# Design review: an antibody Fv against an SCP2 domain-containing protein

Target, an SCP2 domain-containing protein: METFVPSPGTTMVQYFTTAFFEELAGRLNGDADWTKKAGNITAKLVLTCADRKQSFLLDIQAGKVSASEVSPDVPADFKFEGNYDAWSTLGRGEKDFQSLVMGGKLRFRGSMPKIMAIMGQMNRITALAQQVPKEF

Starting Fv, numbered sequentially along each chain: VH: QVQLVQSGAEVKKPGASVKVSCKASGYTFKNYENHWVRQAPGQGLEWMGYIFTKLDSIKYNEKFKGKATMTSDTSASTAYMELSSLRSDDTAVYYCARFQYFGSGLDYWGQGTTVTVSS VL: DIVMTQSPSTLSASVGDRVTITCKASQSIYLVLAWYQQKPGKAPKLLISDASTLQSGVPSRFSGSGSGTEFTLTISSLQPDDFATYFCQQEGDFRATFGQGTKLEIK

Computed backbone of the complex, before any changes:
């Protein structure tokens, strides 16, 4: 009889990189709360680190998430842009998404009514992002 | 009250430079993008770019790179746009405008600054 | 770059008419579209954000609809004050692009 024991060793990824967002997407796809709450969500999110000039797409198709590095110019339902230090406060759980936007630390483009309607799911993305083993 | 007040009209010769100012009041200047939009006589609106001081973010329409330089003075709540090497086809009204906090679009506009380039 | 194309370029209508102005994007901008009104000698005024969200103080006879690449501005019953030029604009890529404008002339 085969016994699966997950390795206790965890690969640390650099925060706000392709590897980080790929790990986040995998965690979302395996998350029971996300799967229950987000199964009818189809949306493209572009997240930009302005001072590092890197942008990443979280592509959500009926709750299934994939991640890739993209141009900041690609069309998306929602776009967020900020400097690495602002993103890092989110990644450490020191600030929430809404406070960073309202405080001008993250810029937002997209339909405000539509993003507010899925704020619970956005909060789940943030919660799982905080759990990814990472270096800043 | 939110208000954007621009500097007065300018008449310039070809080859000169001009610097247009846009003073903001009634809101926290650094928390909002300041956009520049031009309108040549009888023409539509043409986006030139924006500056967002809080993120040190400046984006230009490629058409105006090398022509326009956008800066700001946060302590004076003022955005600036300098146009260099002026030509007659730079004659236009230049607007500053604020990107609104909740949604798409530019919700407050300056009164416009007419720049006339003639020999 | 995203190109915004408006039609018609000029529209003549009478007070009380229902008028529709169309804006097309060269690629999907989802809902990130605004509509403006501009009167001669004045700065533009924001009417609609996010394709359909009416700005405070804008009369309810104005409405917007559409998503993706096709958008419309509708004035349900034209008033004398609505005589102006109308522009659409996208900012979905943090780069604004205006349509060329539609001049609404009253008969």
């Amino acid at each position: 009889m085969e016994t699966f024991v997950p390795s206790p060793g965890t690969t640390m990824v650099q925060y706000f990189t392709t590897a980080f967002f790929e790990e986040l997407a995998g965690r979302l796809n395996g998350d029971a709360d996300w799967t229950k709450k987000a199964g009818n969500i189809t949306a493209k999110l572009v997240l930009t680190c302005a001072d590092r000039k890197q942008s990443f797409l979280l592509d959500i198709q009926a709750g299934k998430v994939s991640a890739s590095e993209v141009s900041p110019d690609v069309p998306a339902d929602f776009k967020f842009e900020g400097n690495y230090d602002a993103w890092s406060t989110l990644g450490r759980g020191e600030k929430d998404f809404q406070s960073l936007v309202m405080g001008g630390k993250l810029r937002f483009r997209g339909s405000m009514p539509k993003i507010m309607a899925i704020m619970g799911q956005m909060n789940r993305i943030t919660a799982l992002a905080q759990q990814v083993p990472k270096e800043f | 009250q939110v208000q954007l007040v621009q500097s007065g009209a300018e008449v310039k010769k070809p080859g000169a430079s001009v610097k247009v100012s846009c003073k903001a009041s009634g809101y926290t200047f650094k928390n909002y993008e300041n956009h520049w939009v031009r309108q040549a006589p009888g023409q539509g609106l043409e986006w030139m770019g924006y500056i967002f001081t809080k993120l040190d973010s400046i984006k230009y329409n490629e058409k105006f790179k090398g022509k326009a330089t956008m800066t700001s003075d946060t302590s004076a709540s003022t955005a600036y746009m300098e146009l260099s090497s002026l030509r007659s086809d730079d004659t236009a009204v230049y607007y500053c405008a604020r990107f609104q906090y909740f949604g798409s679009g530019l919700d407050y506009w300056g009164q416009g600054t007419t720049v006339t380039v003639s020999s | 770059d995203i190109v915004m194309t408006q039609s018609p370029s000029t529209l003549s209508a009478s007070v009380g008419d229902r008028v529709t102005i169309t804006c097309k994007a060269s690629q999907s901008i989802y809902l990130v579209l605004a509509w403006y009104q501009q009167k001669p000698g004045k700065a533009p005024k924001l009417l609609i954000s996010d394709a359909s969200t009416l700005q405070s103080g804008v009369p309810s006879r104005f409405s917007g609809s559409g998503s993706g690449t096709e958008f419309t501005l509708t004035i349900s019953s034209l008033q004398p004050d609505d005589f102006a030029t109308y522009f659409c604009q996208q900012e979905g890529d943090f780069r604004a692009t205006f349509g060329q404008g539609t001049k609404l002339e009253i008969k």

All structures and binding outcomes here were computed, not measured.

## 1. Light-chain L31E + D93N

The outcome of L31E + D93N was a large predicted gain in binding. Light-chain L31 had rested against target S111 and K114, whereas glutamate formed a salt bridge with K114, despite lying near the target's acidic D77. Light-chain D93 had only grazed target D73 and K79; asparagine packed against the first and hydrogen-bonded to the second. Better charge matching at either site could explain the gain. This variant became the baseline.

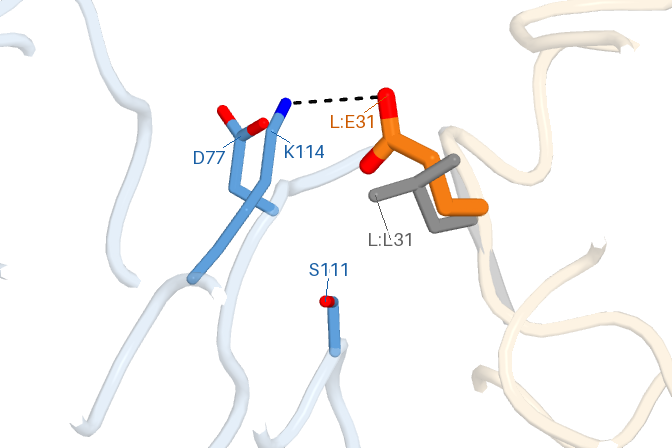
Light-chain L31E, with the old side chain gray, the new one orange, and target D77, S111 and K114 blue. Only one of the repeated predictions is pictured each time, with dashes for its possible hydrogen bonds; the text goes by what most predictions agree on, which may be fewer bonds.

## 2. Heavy-chain L55D + light-chain G92Y

When introduced into the baseline, L55D + G92Y improved predicted binding. Heavy-chain position 55 exchanged packing against target K105 for a salt bridge with R107. Light-chain G92 had made little contact, while tyrosine lay against target K79 and hydrogen-bonded to the A76 backbone. Pairing a charge and filling space may each have helped, and both mutations were carried forward.

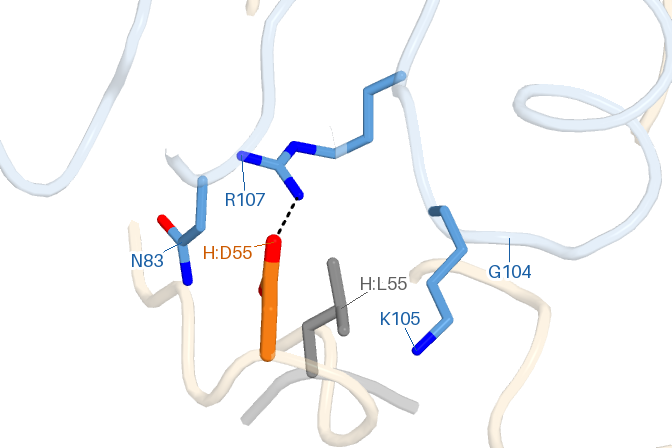
Heavy-chain L55D with target N83, G104, K105 and R107.

## 3. Heavy-chain K30T + light-chain E91D

The K30T + E91D variant was predicted to bind about as readily as the baseline. Neither residue at heavy-chain position 30 held a lasting contact. Light-chain D91 kept the backbone hydrogen bond to target R109 and added packing and a salt bridge, without evident benefit. The baseline was unchanged.

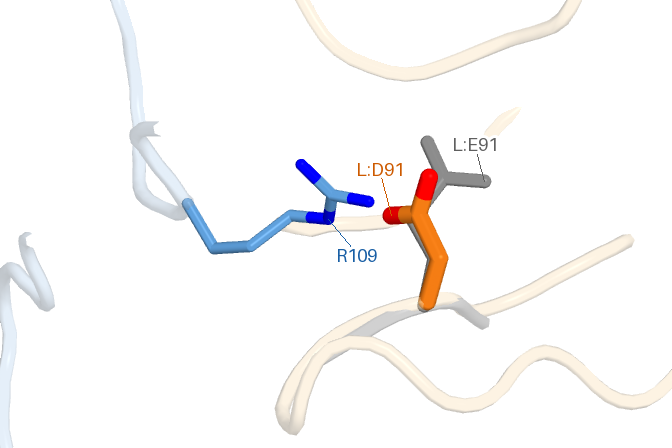
Light-chain E91D beside target R109.

## 4. Heavy-chain F102I + light-chain D50A

The result of F102I + D50A was a large loss of predicted binding. Heavy-chain I102 still touched target M102, as phenylalanine had. Light-chain A50, however, gave up the aspartate's hydrogen bond to the target M112 backbone and its packing against S111 and P113. That loss seemed the likelier cause, though it was not isolated. Neither mutation was kept.

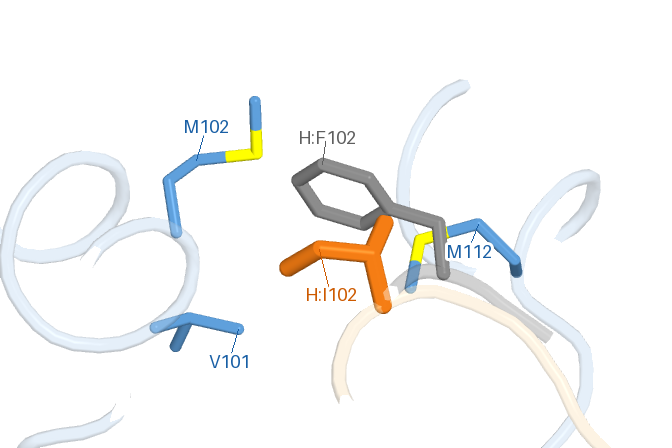
Heavy-chain F102I with target V101, M102 and M112.

## 5. Heavy-chain D55Y + light-chain N93K

Introducing D55Y + N93K severely impaired modelled binding, and the pair was dropped. In the baseline, heavy-chain D55 paired with target R107, and light-chain N93 hydrogen-bonded to target K79. The variant could not be placed reliably, leaving its contacts unknown. Removing an acid near arginine and adding a lysine near another were both plausible penalties.

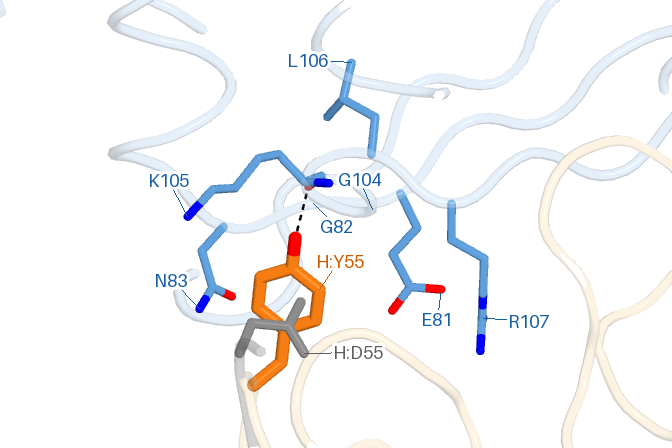
Heavy-chain D55Y with nearby target residues, including N83, K105 and R107.

## 6. Heavy-chain K54S + light-chain E91D

The K54S + E91D variant was predicted to associate more readily than the baseline. Heavy-chain K54 had hydrogen-bonded to the target G103 backbone and lain against G104 and K105. Serine bonded to the G104 backbone instead, and new hydrogen bonds joined heavy-chain N31 to the target M102 backbone and heavy-chain D55 to target N83. Light-chain D91 again formed a salt bridge with target R109.

Since E91D had brought no gain alongside K30T, a smaller, uncharged residue beside target K105 may have mattered, although K54S was never tested alone. Both mutations entered the baseline.

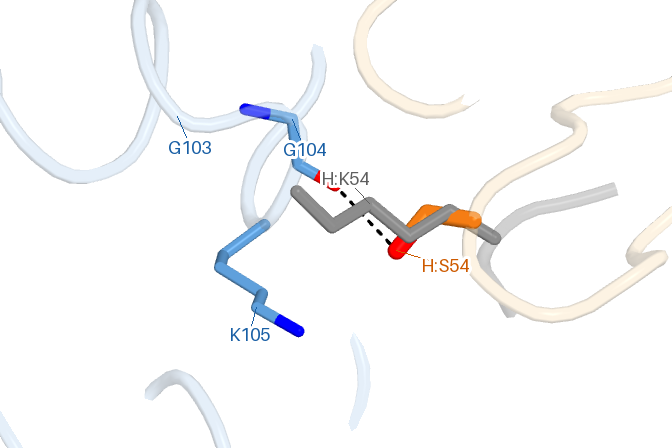
Heavy-chain K54S with target G103, G104 and K105.

## 7. Heavy-chain Y50D + light-chain Y92W

The outcome of Y50D + Y92W was no real change in predicted binding. Heavy-chain position 50 traded packing against target R107 for a salt bridge. Light-chain W92 preserved the tyrosine's contacts with target A76 and K79 and reached V74 and P75, but light-chain N93 lost its hold on target D73 and K79. Gains and losses may have cancelled, and the baseline stood.

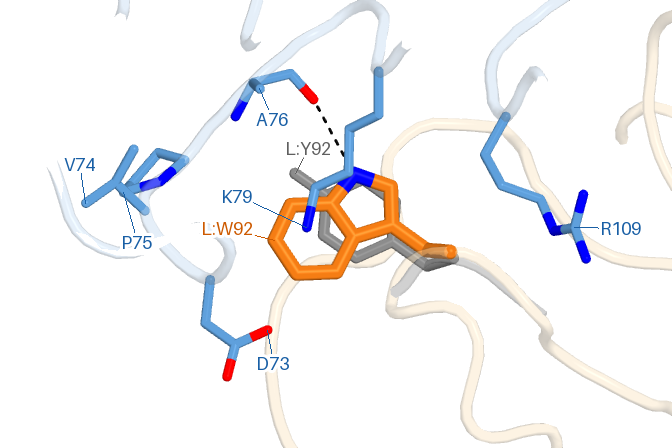
Light-chain Y92W with target residues including V74, P75, A76 and K79.

## 8. Heavy-chain F52D + light-chain R95K

In this binder, F52D + R95K had essentially no effect on computed binding. Heavy-chain F52 had packed against target G104 and R107, whereas aspartate formed a salt bridge with R107. Light-chain K95 lost the arginine's salt bridge to target D73, so one ion pair may have offset the other. Neither mutation was adopted.

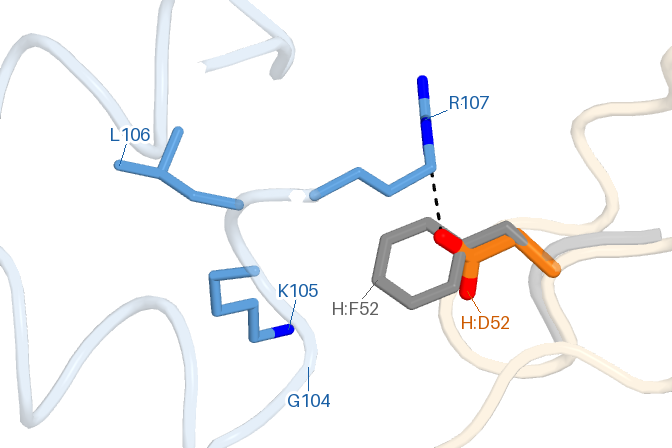
Heavy-chain F52D with target G104, K105, L106 and R107.

## 9. Heavy-chain G103W + light-chain F94Y

The G103W + F94Y variant was expected to bind about as well as the baseline and was set aside. Heavy-chain W103 packed against target M112 and P113, where glycine had hardly reached. Light-chain Y94 retained most of the phenylalanine's packing and hydrogen-bonded to the target backbone at K79 and R107. These richer contacts did not explain the flat result.

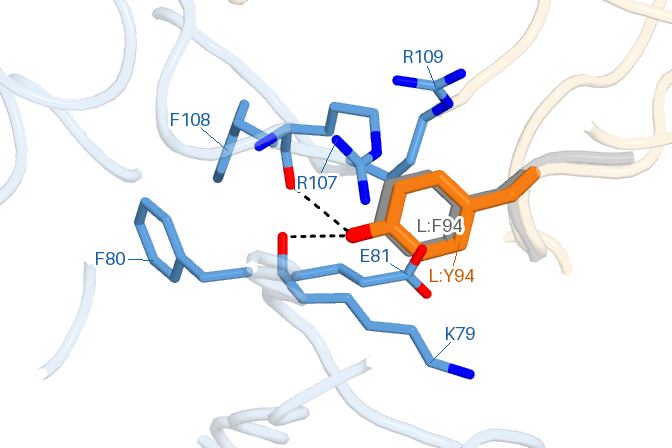
Light-chain F94Y with target residues including K79, E81, R107 and R109.

## 10. Heavy-chain F52Y + light-chain Y92D

F52Y + Y92D produced a large predicted loss of binding and was rejected. Heavy-chain Y52 kept the ring's packing and added a hydrogen bond to the target G104 backbone. Light-chain D92 lost the tyrosine's bond to target A76 and its packing against K79, and light-chain Y30 also lost its bond to target A76. Aspartate was probably too short to replace the ring, even with basic target residues nearby.

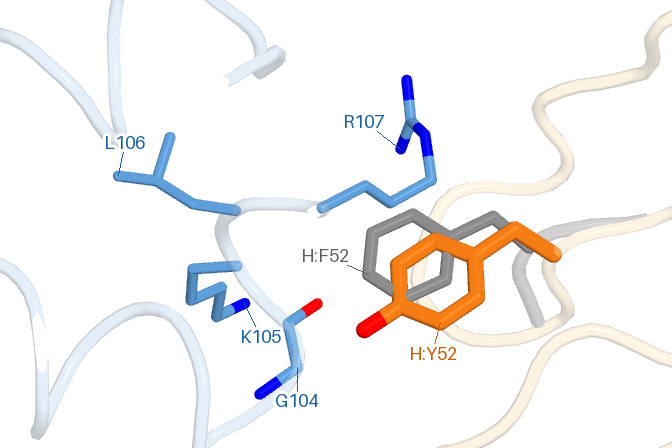
Heavy-chain F52Y with target G104, K105, L106 and R107.

## 11. Heavy-chain Y50S + F102A

Once introduced, Y50S + F102A left predicted binding about the same. Heavy-chain S50 hydrogen-bonded to target R107 in place of the tyrosine's packing, and heavy-chain E33 gained a salt bridge to that arginine. Heavy-chain position 102 only brushed target M112 before and after. Neither ring appeared essential, but the baseline was retained.

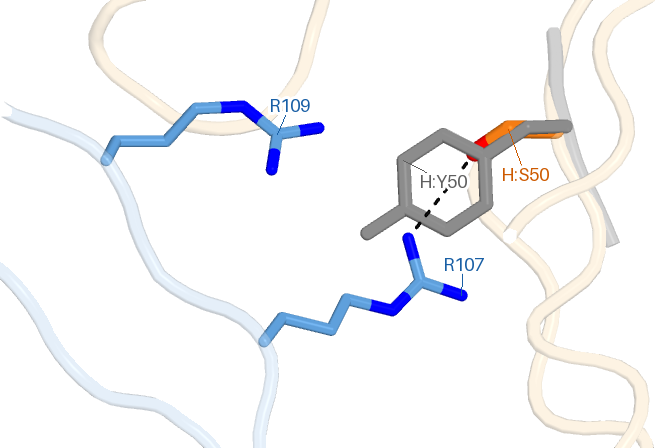
Heavy-chain Y50S with target R107 and R109.

## 12. Heavy-chain D55N + light-chain E31D

The D55N + E31D variant was predicted to associate far less readily than the baseline. Heavy-chain N55 lacked the aspartate's charge and its hydrogen bond to target N83. Light-chain D31, one methylene shorter than glutamate, lost the salt bridge to target K114 and bonded to S111 instead. Light-chain D50 also lost its bond to the target M112 backbone. Either seemingly conservative mutation could have been responsible, and both were discarded.

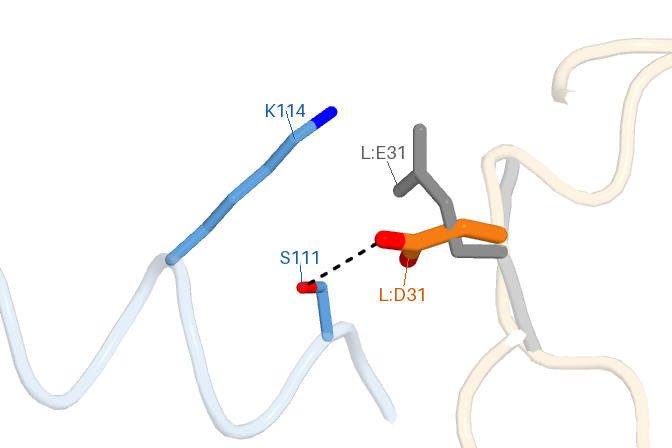
Light-chain E31D with target S111 and K114.

## 13. Heavy-chain E33D + light-chain F94R

The outcome of E33D + F94R was a steep fall in modelled binding, with no dependable structure to interpret. In the baseline, heavy-chain E33 paired with target R109, and light-chain F94 lay across target K79, E81, R107, F108 and R109. The shorter acid may have fallen out of reach, or that largely basic surface may have repelled the new arginine. The pair was not kept.

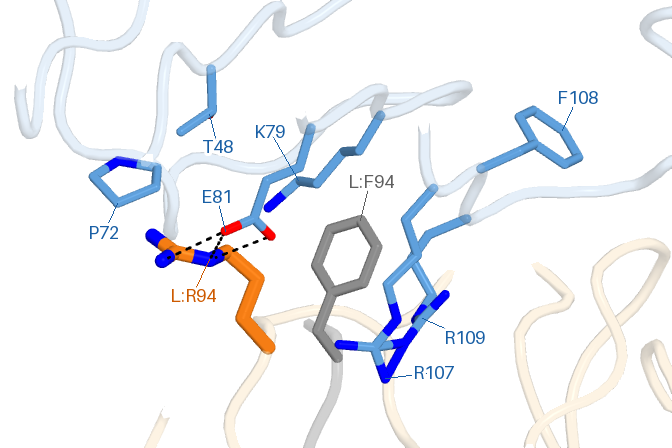
Light-chain F94R with target residues including K79, E81, R107 and R109.

## 14. Heavy-chain F52R + light-chain Y92W

Adding F52R + Y92W sharply weakened predicted binding, so the baseline remained. Heavy-chain R52 made only glancing contacts where phenylalanine had packed against target G104 and R107. Light-chain W92 maintained the contacts with target A76 and K79 and had been tolerated in variant 7. Suspicion therefore fell on the positive charge placed beside target R107.

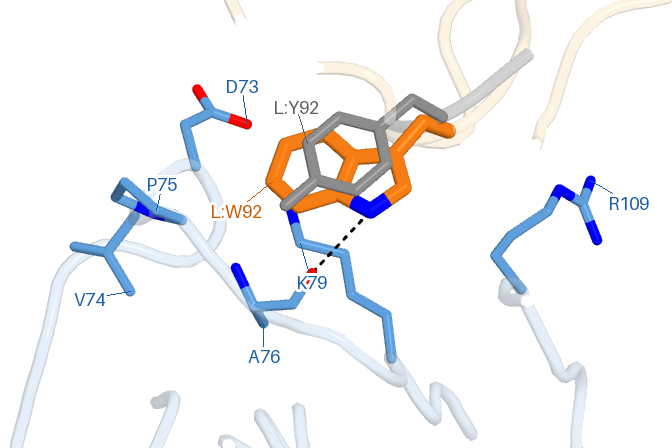
Light-chain Y92W with target residues including D73, P75, A76 and K79.

## Overall assessment

Variant 6 was the best design, with far better predicted binding than the start. It carried heavy-chain K54S + L55D and light-chain L31E + E91D + G92Y + D93N.

Final Fv: VH: QVQLVQSGAEVKKPGASVKVSCKASGYTFKNYENHWVRQAPGQGLEWMGYIFTSDDSIKYNEKFKGKATMTSDTSASTAYMELSSLRSDDTAVYYCARFQYFGSGLDYWGQGTTVTVSS VL: DIVMTQSPSTLSASVGDRVTITCKASQSIYEVLAWYQQKPGKAPKLLISDASTLQSGVPSRFSGSGSGTEFTLTISSLQPDDFATYFCQQDYNFRATFGQGTKLEIK

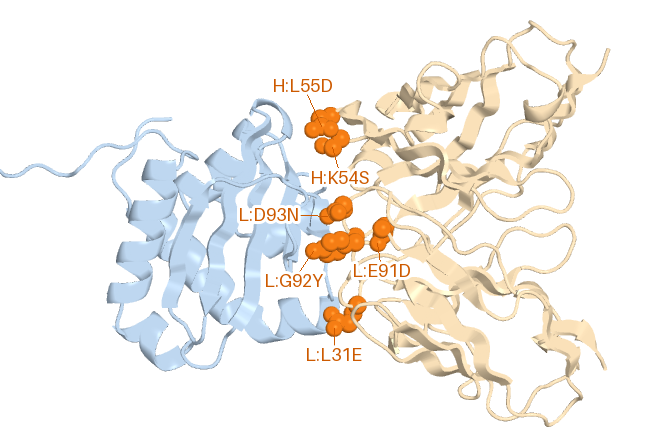
The final complex, with the target pale blue, the binder pale orange and side chains that differ from the start as orange spheres.

Because mutations came in pairs, preferences at single positions remained inferences. The predictions favored acids facing the target's basic surface: heavy-chain E33 and light-chain D91 at target R109, heavy-chain D55 near target R107 and N83, and light-chain E31, long enough to reach target K114. They also favored aromatic residues at light-chain positions 92 (tyrosine or tryptophan) and 94 (phenylalanine or tyrosine), packed against target K79.

Short polar side chains supplied hydrogen bonds: heavy-chain S54 to target G104, light-chain D50 to target M112, and light-chain N93 to target K79. Heavy-chain positions 30, 50, 102 and 103 appeared permissive, and heavy-chain position 52 accepted phenylalanine or aspartate.

The predictions argued against adding positive charge near target K79, R107 or R109, removing the ring at light-chain position 92, shortening heavy-chain E33 or light-chain E31, and neutralizing heavy-chain D55 or light-chain D50.